# Side-chain replacements in an antibody Fv against L-dopachrome isomerase

The starting design is an antibody Fv that sits across helices, loops and a strand of a bacterial L-dopachrome isomerase. All structures and binding effects here come from computation, not measurement.

Target sequence: MPFIDSKITVKMSEEKKEAIKTELGQAVSILSKPESFLMVGFDDEYCLYMGGSKLEKGAFVAVSLFGNASSEACEKMTAEICRIYEQQLGIPQDKVYVSYTGVRDWGWNGRNL

Starting design: VH: DVQLQESGPSLVKPSQTLSLTCSVTGDSVKIVNLSWIRKFPGNRLEYMGYVTYRGITDYNPSLKSRISITRDTSKNQYYLDLNSVTTEDTATYYCANIWLDYWGQGTLVTVSA VL: DIVLTQSPATLSVTPGNSVSLSCRASQSVYIFLHWYQQKSHESPRLLIKYAEERESGIPSRFRGRGRGTRFRLSINSVETEDFGMYFCQQSFERPFTFGGGTKLEIK

HC and LC mark the antibody's heavy and light chains. Numbering is sequential along each chain and follows no antibody scheme.

In CDR-H2, HC Tyr53, Arg54, Ile56 and Thr57 lie against the target's helices, with HC Arg54 forming a salt bridge to target Glu80. HC Trp99 of CDR-H3 covers target Ser29, Ser32, Lys33 and Pro34. LC Tyr30 and Phe32 meet target Phe66, while LC Ile31 rests on target Leu113. Each trial is made from the baseline, the best design so far, and compared with it.

## Trial 1: LC Arg94Gln

LC Arg94, in CDR-L3, lies against target Ser32 and hydrogen-bonds to it. With glutamine in its place, predicted affinity is about the same, and the baseline stands.

The glutamine only grazes target Ser32, which suggests that the arginine's hydrogen bond brings little net benefit in this design.

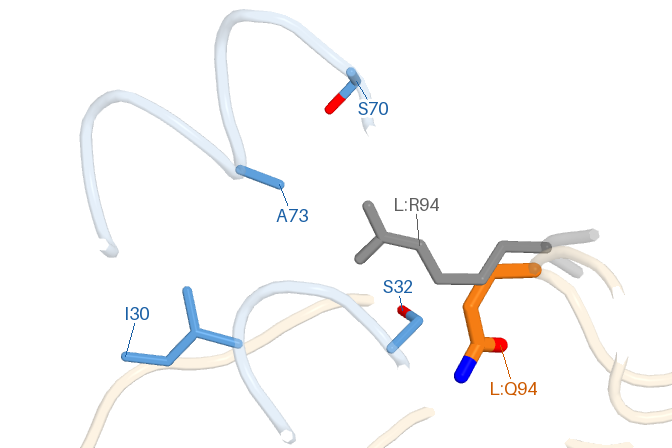
LC Arg94Gln, with the old side chain in gray, the new one in orange, and target Ile30, Ser32, Ser70 and Ala73 in blue. The close-ups each come from a single predicted structure, whose polar contacts are dashed; the text follows the consensus of the predictions, so the two can differ.

## Trial 2: LC Tyr50Glu

Glutamate replaces LC Tyr50, a CDR-L2 residue resting on target Pro34 and Phe37. The variant is predicted to bind more weakly and is dropped.

It cannot be placed reliably on the target, so its contacts are unknown. A negative charge beside these nonpolar side chains is plausibly costly.

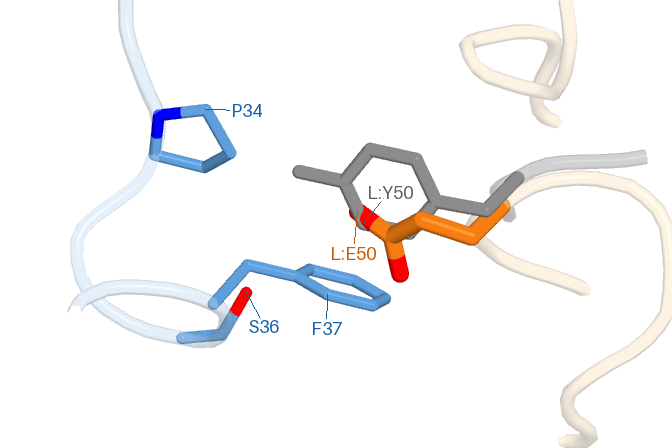
LC Tyr50Glu beside target Pro34, Ser36 and Phe37.

## Trial 3: HC Tyr53Phe / LC Tyr30Phe

Both tyrosines lose their hydroxyls. HC Tyr53 touches target Gln26 and Ala27 and hydrogen-bonds to Glu80 and the Glu23 backbone, while LC Tyr30, in CDR-L1, touches target Phe66. The pair comes out about level in the prediction and is not kept.

HC Phe53 retains only target Gln26, but LC Phe30 reaches target Leu113 as well as Phe66. HC Ile31 also meets target Gln26, and LC Arg94 bonds to the target Ser29 backbone. Gains and losses may cancel.

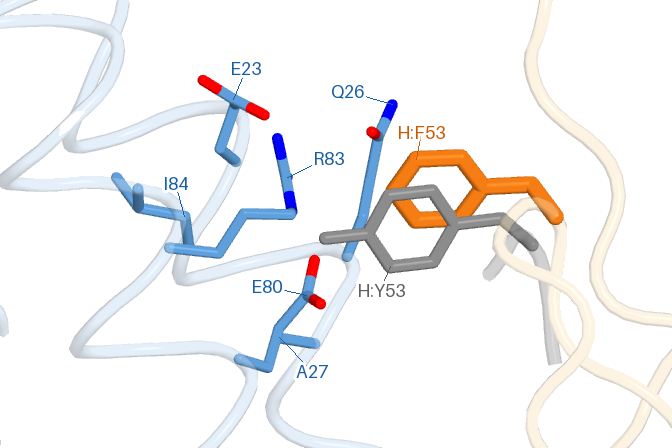
HC Tyr53Phe among target Glu23, Gln26, Ala27 and Glu80.

## Trial 4: LC Tyr50Met

The LC Tyr50 ring, lying on target Pro34 and Phe37, gives way to methionine. Predicted affinity is much lower, so tyrosine stays.

No dependable binding geometry emerges. Methionine is nonpolar, so hydrophobicity alone seems insufficient here, and its flexible chain may fit poorly.

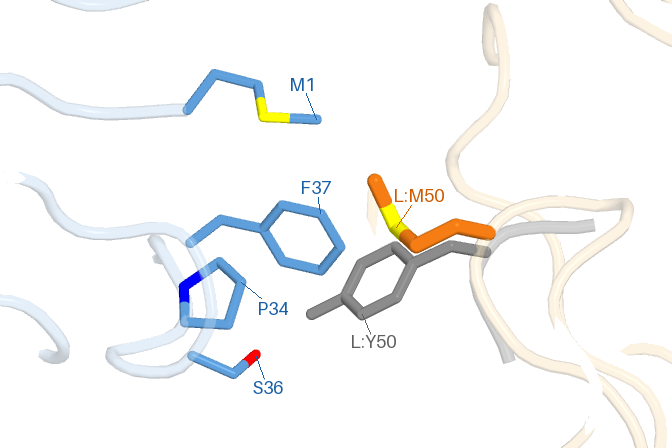
LC Tyr50Met with target Met1, Pro34, Ser36 and Phe37.

## Trial 5: LC Tyr50Asn

Asparagine now replaces the same tyrosine over target Pro34 and Phe37. This variant is predicted to bind about as tightly as the baseline, which is retained.

LC Asn50 still touches target Phe37, though not Pro34. A ring is apparently not required. Perhaps a short, flat, neutral amide fits where the longer glutamate and methionine do not.

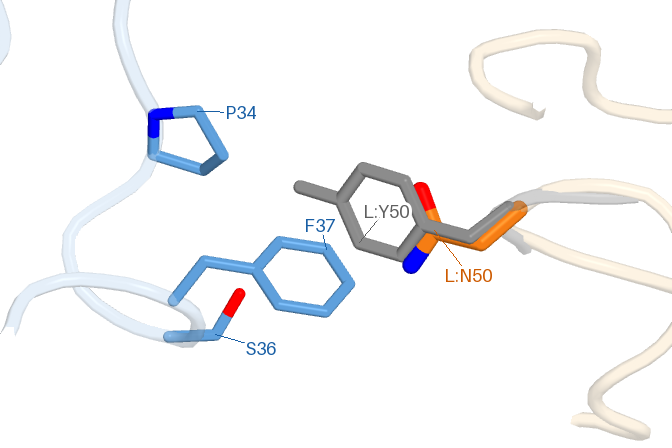
LC Tyr50Asn near target Pro34, Ser36 and Phe37.

## Trial 6: HC Ile56Val / HC Trp99Phe

Two nonpolar side chains shrink: HC Ile56, against target Ile30 and Lys76, and HC Trp99, over target Ser29 and the Ser32–Pro34 loop. The pair is predicted to bind more tightly and becomes the baseline.

HC Val56 keeps the same partners, and HC Phe99 holds the loop while losing target Ser29. HC Asn33 gains a hydrogen bond to the target Gln26 backbone. Smaller side chains may let the heavy chain settle better, but neither replacement can be credited alone.

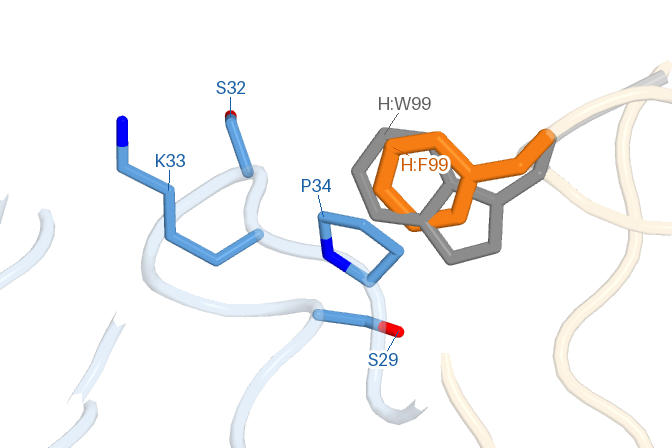
HC Trp99Phe against target Ser29, Ser32, Lys33 and Pro34.

## Trial 7: HC Asn33Asp / HC Phe99Leu

Aspartate replaces HC Asn33 of CDR-H1, which hydrogen-bonds to target Ser29 and the Gln26 backbone, and leucine replaces HC Phe99 on the target's Ser32–Pro34 loop. The variant comes out far behind in the prediction and is discarded.

Its placement is too uncertain to read contacts from. Aspartate cannot donate a side-chain hydrogen bond to a backbone carbonyl, and leucine lacks a flat aromatic face. Either could matter.

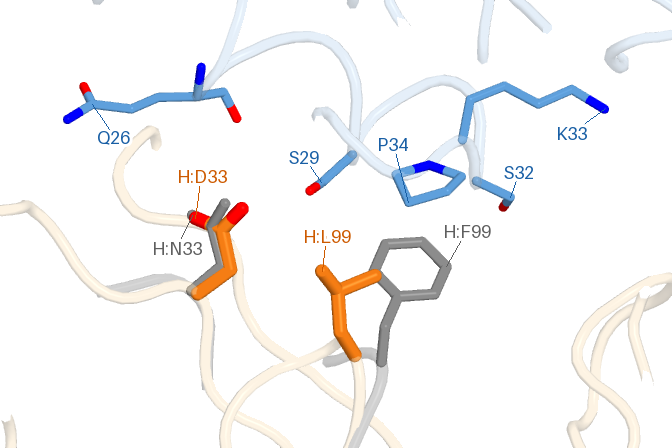
HC Asn33Asp / HC Phe99Leu laid onto the earlier design's pose, with target Gln26, Ser29, Ser32, Lys33 and Pro34.

## Trial 8: LC Arg94Gln

Glutamine again replaces LC Arg94, which still touches and hydrogen-bonds to target Ser32, now in a design carrying HC Val56 and Phe99. Predicted affinity is higher, and the replacement joins the baseline.

LC Gln94 itself hardly reaches that serine. However, HC Tyr50 gains a hydrogen bond to it, and HC Thr52 meets target Ile30. Removing the long arginine may make room for these contacts. The contrast with trial 1 suggests that the effect depends on the surrounding residues.

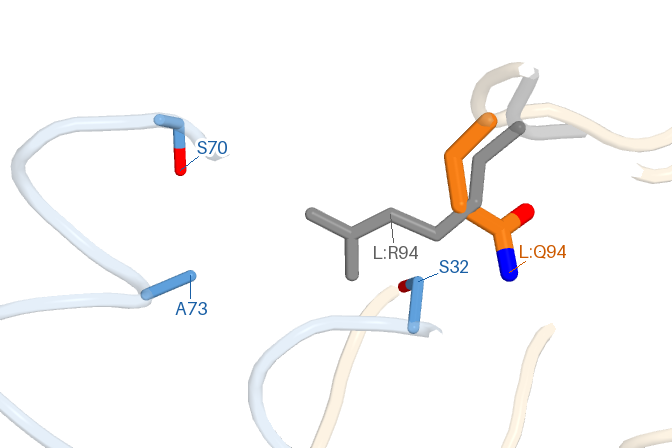
LC Arg94Gln with target Ser32, Ser70 and Ala73.

## Trial 9: HC Asn33Ser / HC Phe99Val

HC Asn33, hydrogen-bonded to target Ser29, becomes serine, and HC Phe99, covering target Ser32, Lys33 and Pro34, becomes valine. The pair is predicted to bind more weakly and is set aside.

HC Ser33 preserves the bond to target Ser29, but HC Val99 reaches only target Pro34. HC Tyr53 loses its bond to the target Glu23 backbone, while HC Val32 picks up target Gln26. Poorer coverage of the loop is a likely cause, although the serine may contribute.

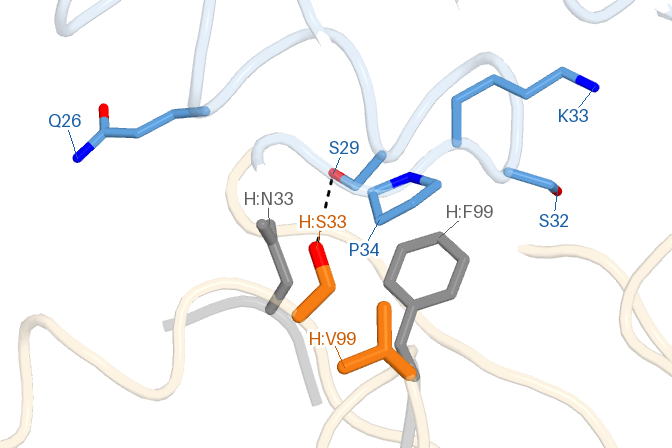
HC Asn33Ser / HC Phe99Val beside target Gln26, Ser29, Ser32, Lys33 and Pro34.

## Trial 10: HC Tyr53Phe / HC Phe99Tyr

A hydroxyl leaves HC Tyr53, which bonds to target Glu80 and the Glu23 backbone, and one is added to HC Phe99 on the target's Ser32–Pro34 loop. Predicted affinity hardly moves, and the baseline is unchanged.

HC Phe53 touches only target Gln26. HC Tyr99 lies on target Ser29 and Pro34 and bonds to the backbone of Lys33 and Glu35, while HC Arg54 gains a salt bridge to target Glu23. HC Tyr50, however, loses its bonds to target Ser29 and Ser32. The new polar contacts seem merely to replace old ones.

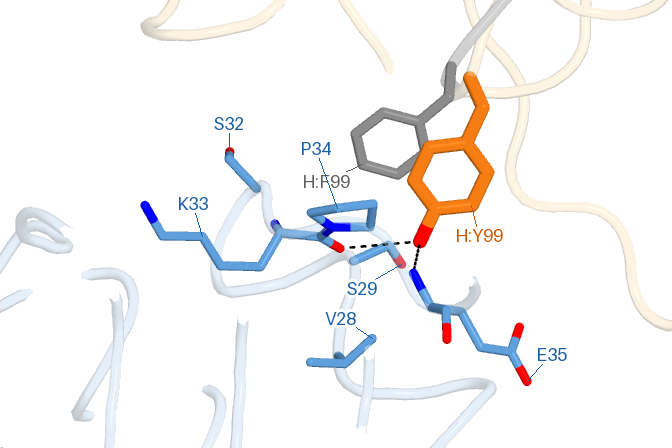
HC Phe99Tyr among target Ser29, Ser32, Lys33, Pro34 and Glu35.

## Trial 11: HC Thr57Asn

Asparagine replaces HC Thr57, whose backbone hydrogen-bonds to target Lys76. The prediction puts the variant roughly level with the baseline, so threonine stays.

HC Asn57 scarcely contacts that lysine, and HC Tyr53 loses its bond to the target Glu23 backbone. Neither bond appears decisive.

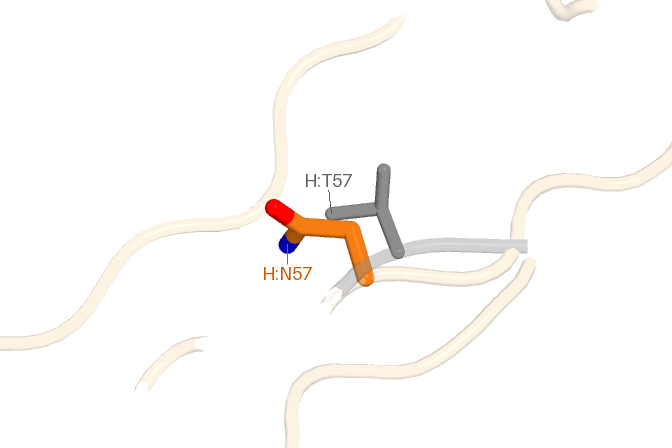
HC Thr57Asn, with no target residue close enough to be drawn.

## Trial 12: HC Tyr50Arg / HC Tyr53His

In CDR-H2, arginine replaces HC Tyr50, which hydrogen-bonds to target Ser32 and the Ser29 backbone. Histidine replaces HC Tyr53, which contacts target Glu23, Gln26, Ala27 and Glu80. Predicted affinity is lower, and neither is kept.

HC Arg50 bonds to the backbone of target Ser29 and Ile30, while HC His53 touches target Gln26 and Ala27 without the tyrosine's hydrogen bonds. The bonds from HC Asn33 to target Ser29 and from HC Thr57 to target Lys76 also disappear. A long, charged side chain may unsettle its neighbors, but its effect cannot be separated from the histidine's.

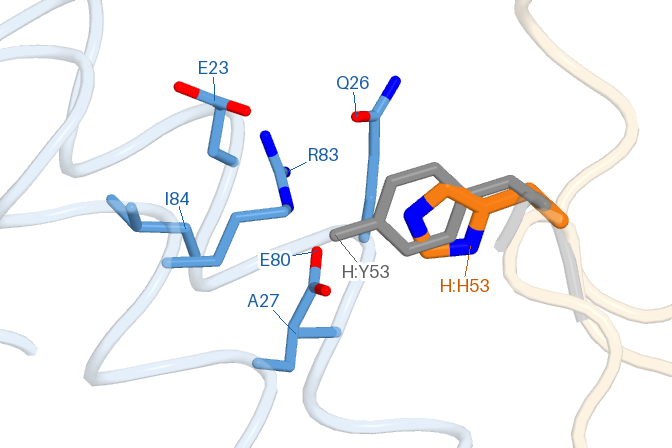
HC Tyr53His with target Glu23, Gln26, Ala27 and Glu80.

## Trial 13: HC Tyr50His

HC Tyr50, bonded to target Ser32 and the Ser29 backbone, changes alone to histidine. It comes out behind in the prediction, and the baseline holds.

HC His50 only brushes those serines, although LC Phe92 gains contact with target Gly67. The smaller, more polar ring probably gives up the hydrogen bonds without offering useful packing in return.

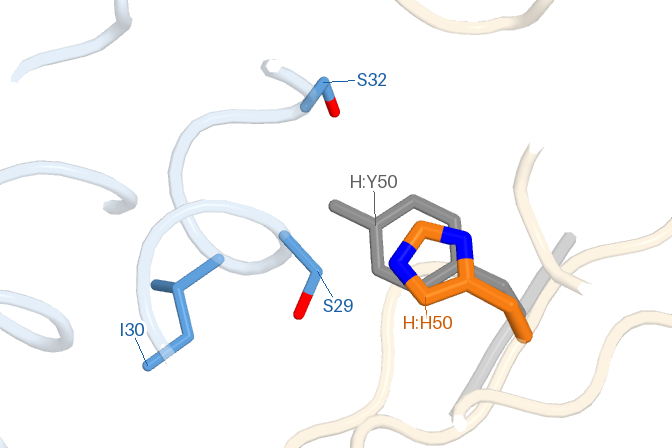
HC Tyr50His near target Ser29, Ile30 and Ser32.

## Trial 14: HC Ile31Lys / HC Tyr50Phe

Lysine replaces HC Ile31, a CDR-H1 residue just grazing target Gln26, and phenylalanine replaces HC Tyr50, the hydrogen-bond partner of target Ser29 and Ser32. The pair is predicted to bind much more tightly and becomes the baseline.

HC Lys31 lies against target Gln26, and HC Phe50 against target Ile30. LC Gln94 now hydrogen-bonds to target Ser32, and LC Phe92 meets target Phe66 and Gly67. HC Thr52 loses target Ile30, and HC Tyr53 loses target Glu23 and Ala27. The nonpolar ring may suit the target's isoleucine while freeing its Ser32 for the light chain, but the lysine could also account for the gain.

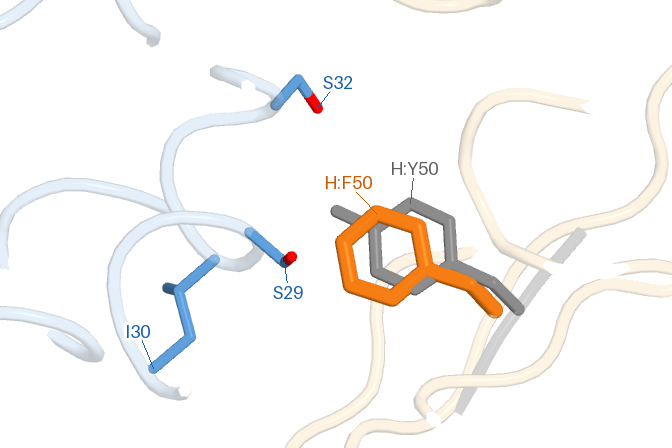
HC Tyr50Phe beside target Ser29, Ile30 and Ser32.

## Trial 15: HC Asn33Ile / LC Tyr30Trp

HC Asn33, bonded to target Ser29 and the Gln26 backbone, becomes isoleucine, and LC Tyr30, on target Phe66, becomes tryptophan. Predicted affinity is lower, so the pair is dropped.

HC Ile33 loses those hydrogen bonds. LC Trp30 spreads over target Met1, Phe37, Phe66, Trp108 and Leu113, but LC Ile31 loses target Leu113 and LC Phe32 shifts from target Phe66 to Phe37. The lost bonds, the displaced neighbors or both may outweigh the broader packing.

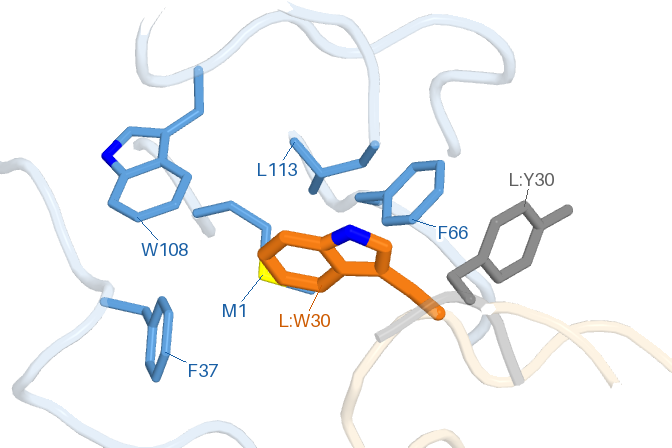
LC Tyr30Trp among target Met1, Phe37, Phe66, Trp108 and Leu113.

## The best design

The design from trial 14 is best overall, carrying HC Ile31Lys / HC Tyr50Phe / HC Ile56Val / HC Trp99Phe / LC Arg94Gln. It is predicted to bind much more tightly than the start, and its interface is modelled with confidence.

Final design: VH: DVQLQESGPSLVKPSQTLSLTCSVTGDSVKKVNLSWIRKFPGNRLEYMGFVTYRGVTDYNPSLKSRISITRDTSKNQYYLDLNSVTTEDTATYYCANIFLDYWGQGTLVTVSA VL: DIVLTQSPATLSVTPGNSVSLSCRASQSVYIFLHWYQQKSHESPRLLIKYAEERESGIPSRFRGRGRGTRFRLSINSVETEDFGMYFCQQSFEQPFTFGGGTKLEIK

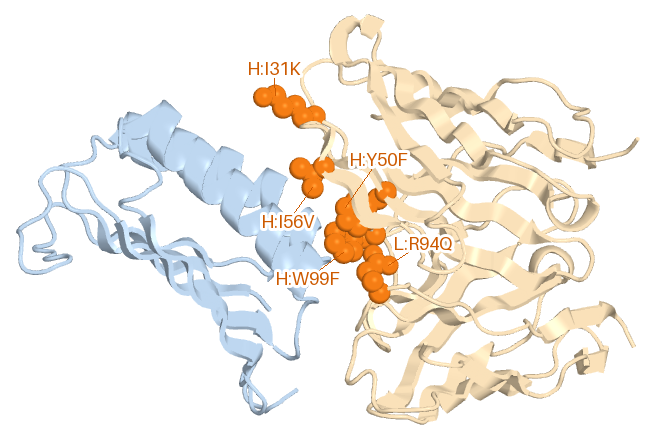
The whole final complex, with the target in pale blue, the binder in pale orange and the side chains that differ from the start as orange spheres.

## What this target wants from a binder

The predictions favor a close fit along target Gln26 to Pro34. That means an aromatic ring at HC 99 over the loop, phenylalanine at HC 50 against target Ile30, and neutral amides at HC 33 and LC 94 to bond with the target's Gln26 backbone, Ser29 and Ser32. HC Val56 and Lys31 complete the fit. Most of these preferences rest on paired replacements, and LC Gln94 is favored only after the heavy chain changes.

Around this center, the best model places LC Tyr30, Phe32 and Phe92 on target Phe66 and LC Tyr50 on target Phe37. Salt bridges join HC Arg54 to target Glu80 and HC Lys64 to target Glu72, though no trial tests them. The HC Tyr53 hydroxyl appears dispensable, and asparagine is tolerated at HC 57 and LC 50.

The predictions disfavor glutamate or methionine at LC 50 and histidine at HC 50. They also disfavor the pairs that replace HC Asn33, make HC 99 aliphatic or put arginine at HC 50. Added contacts alone do not ensure higher predicted affinity, so each replacement is best judged together with what its neighbors gain and lose.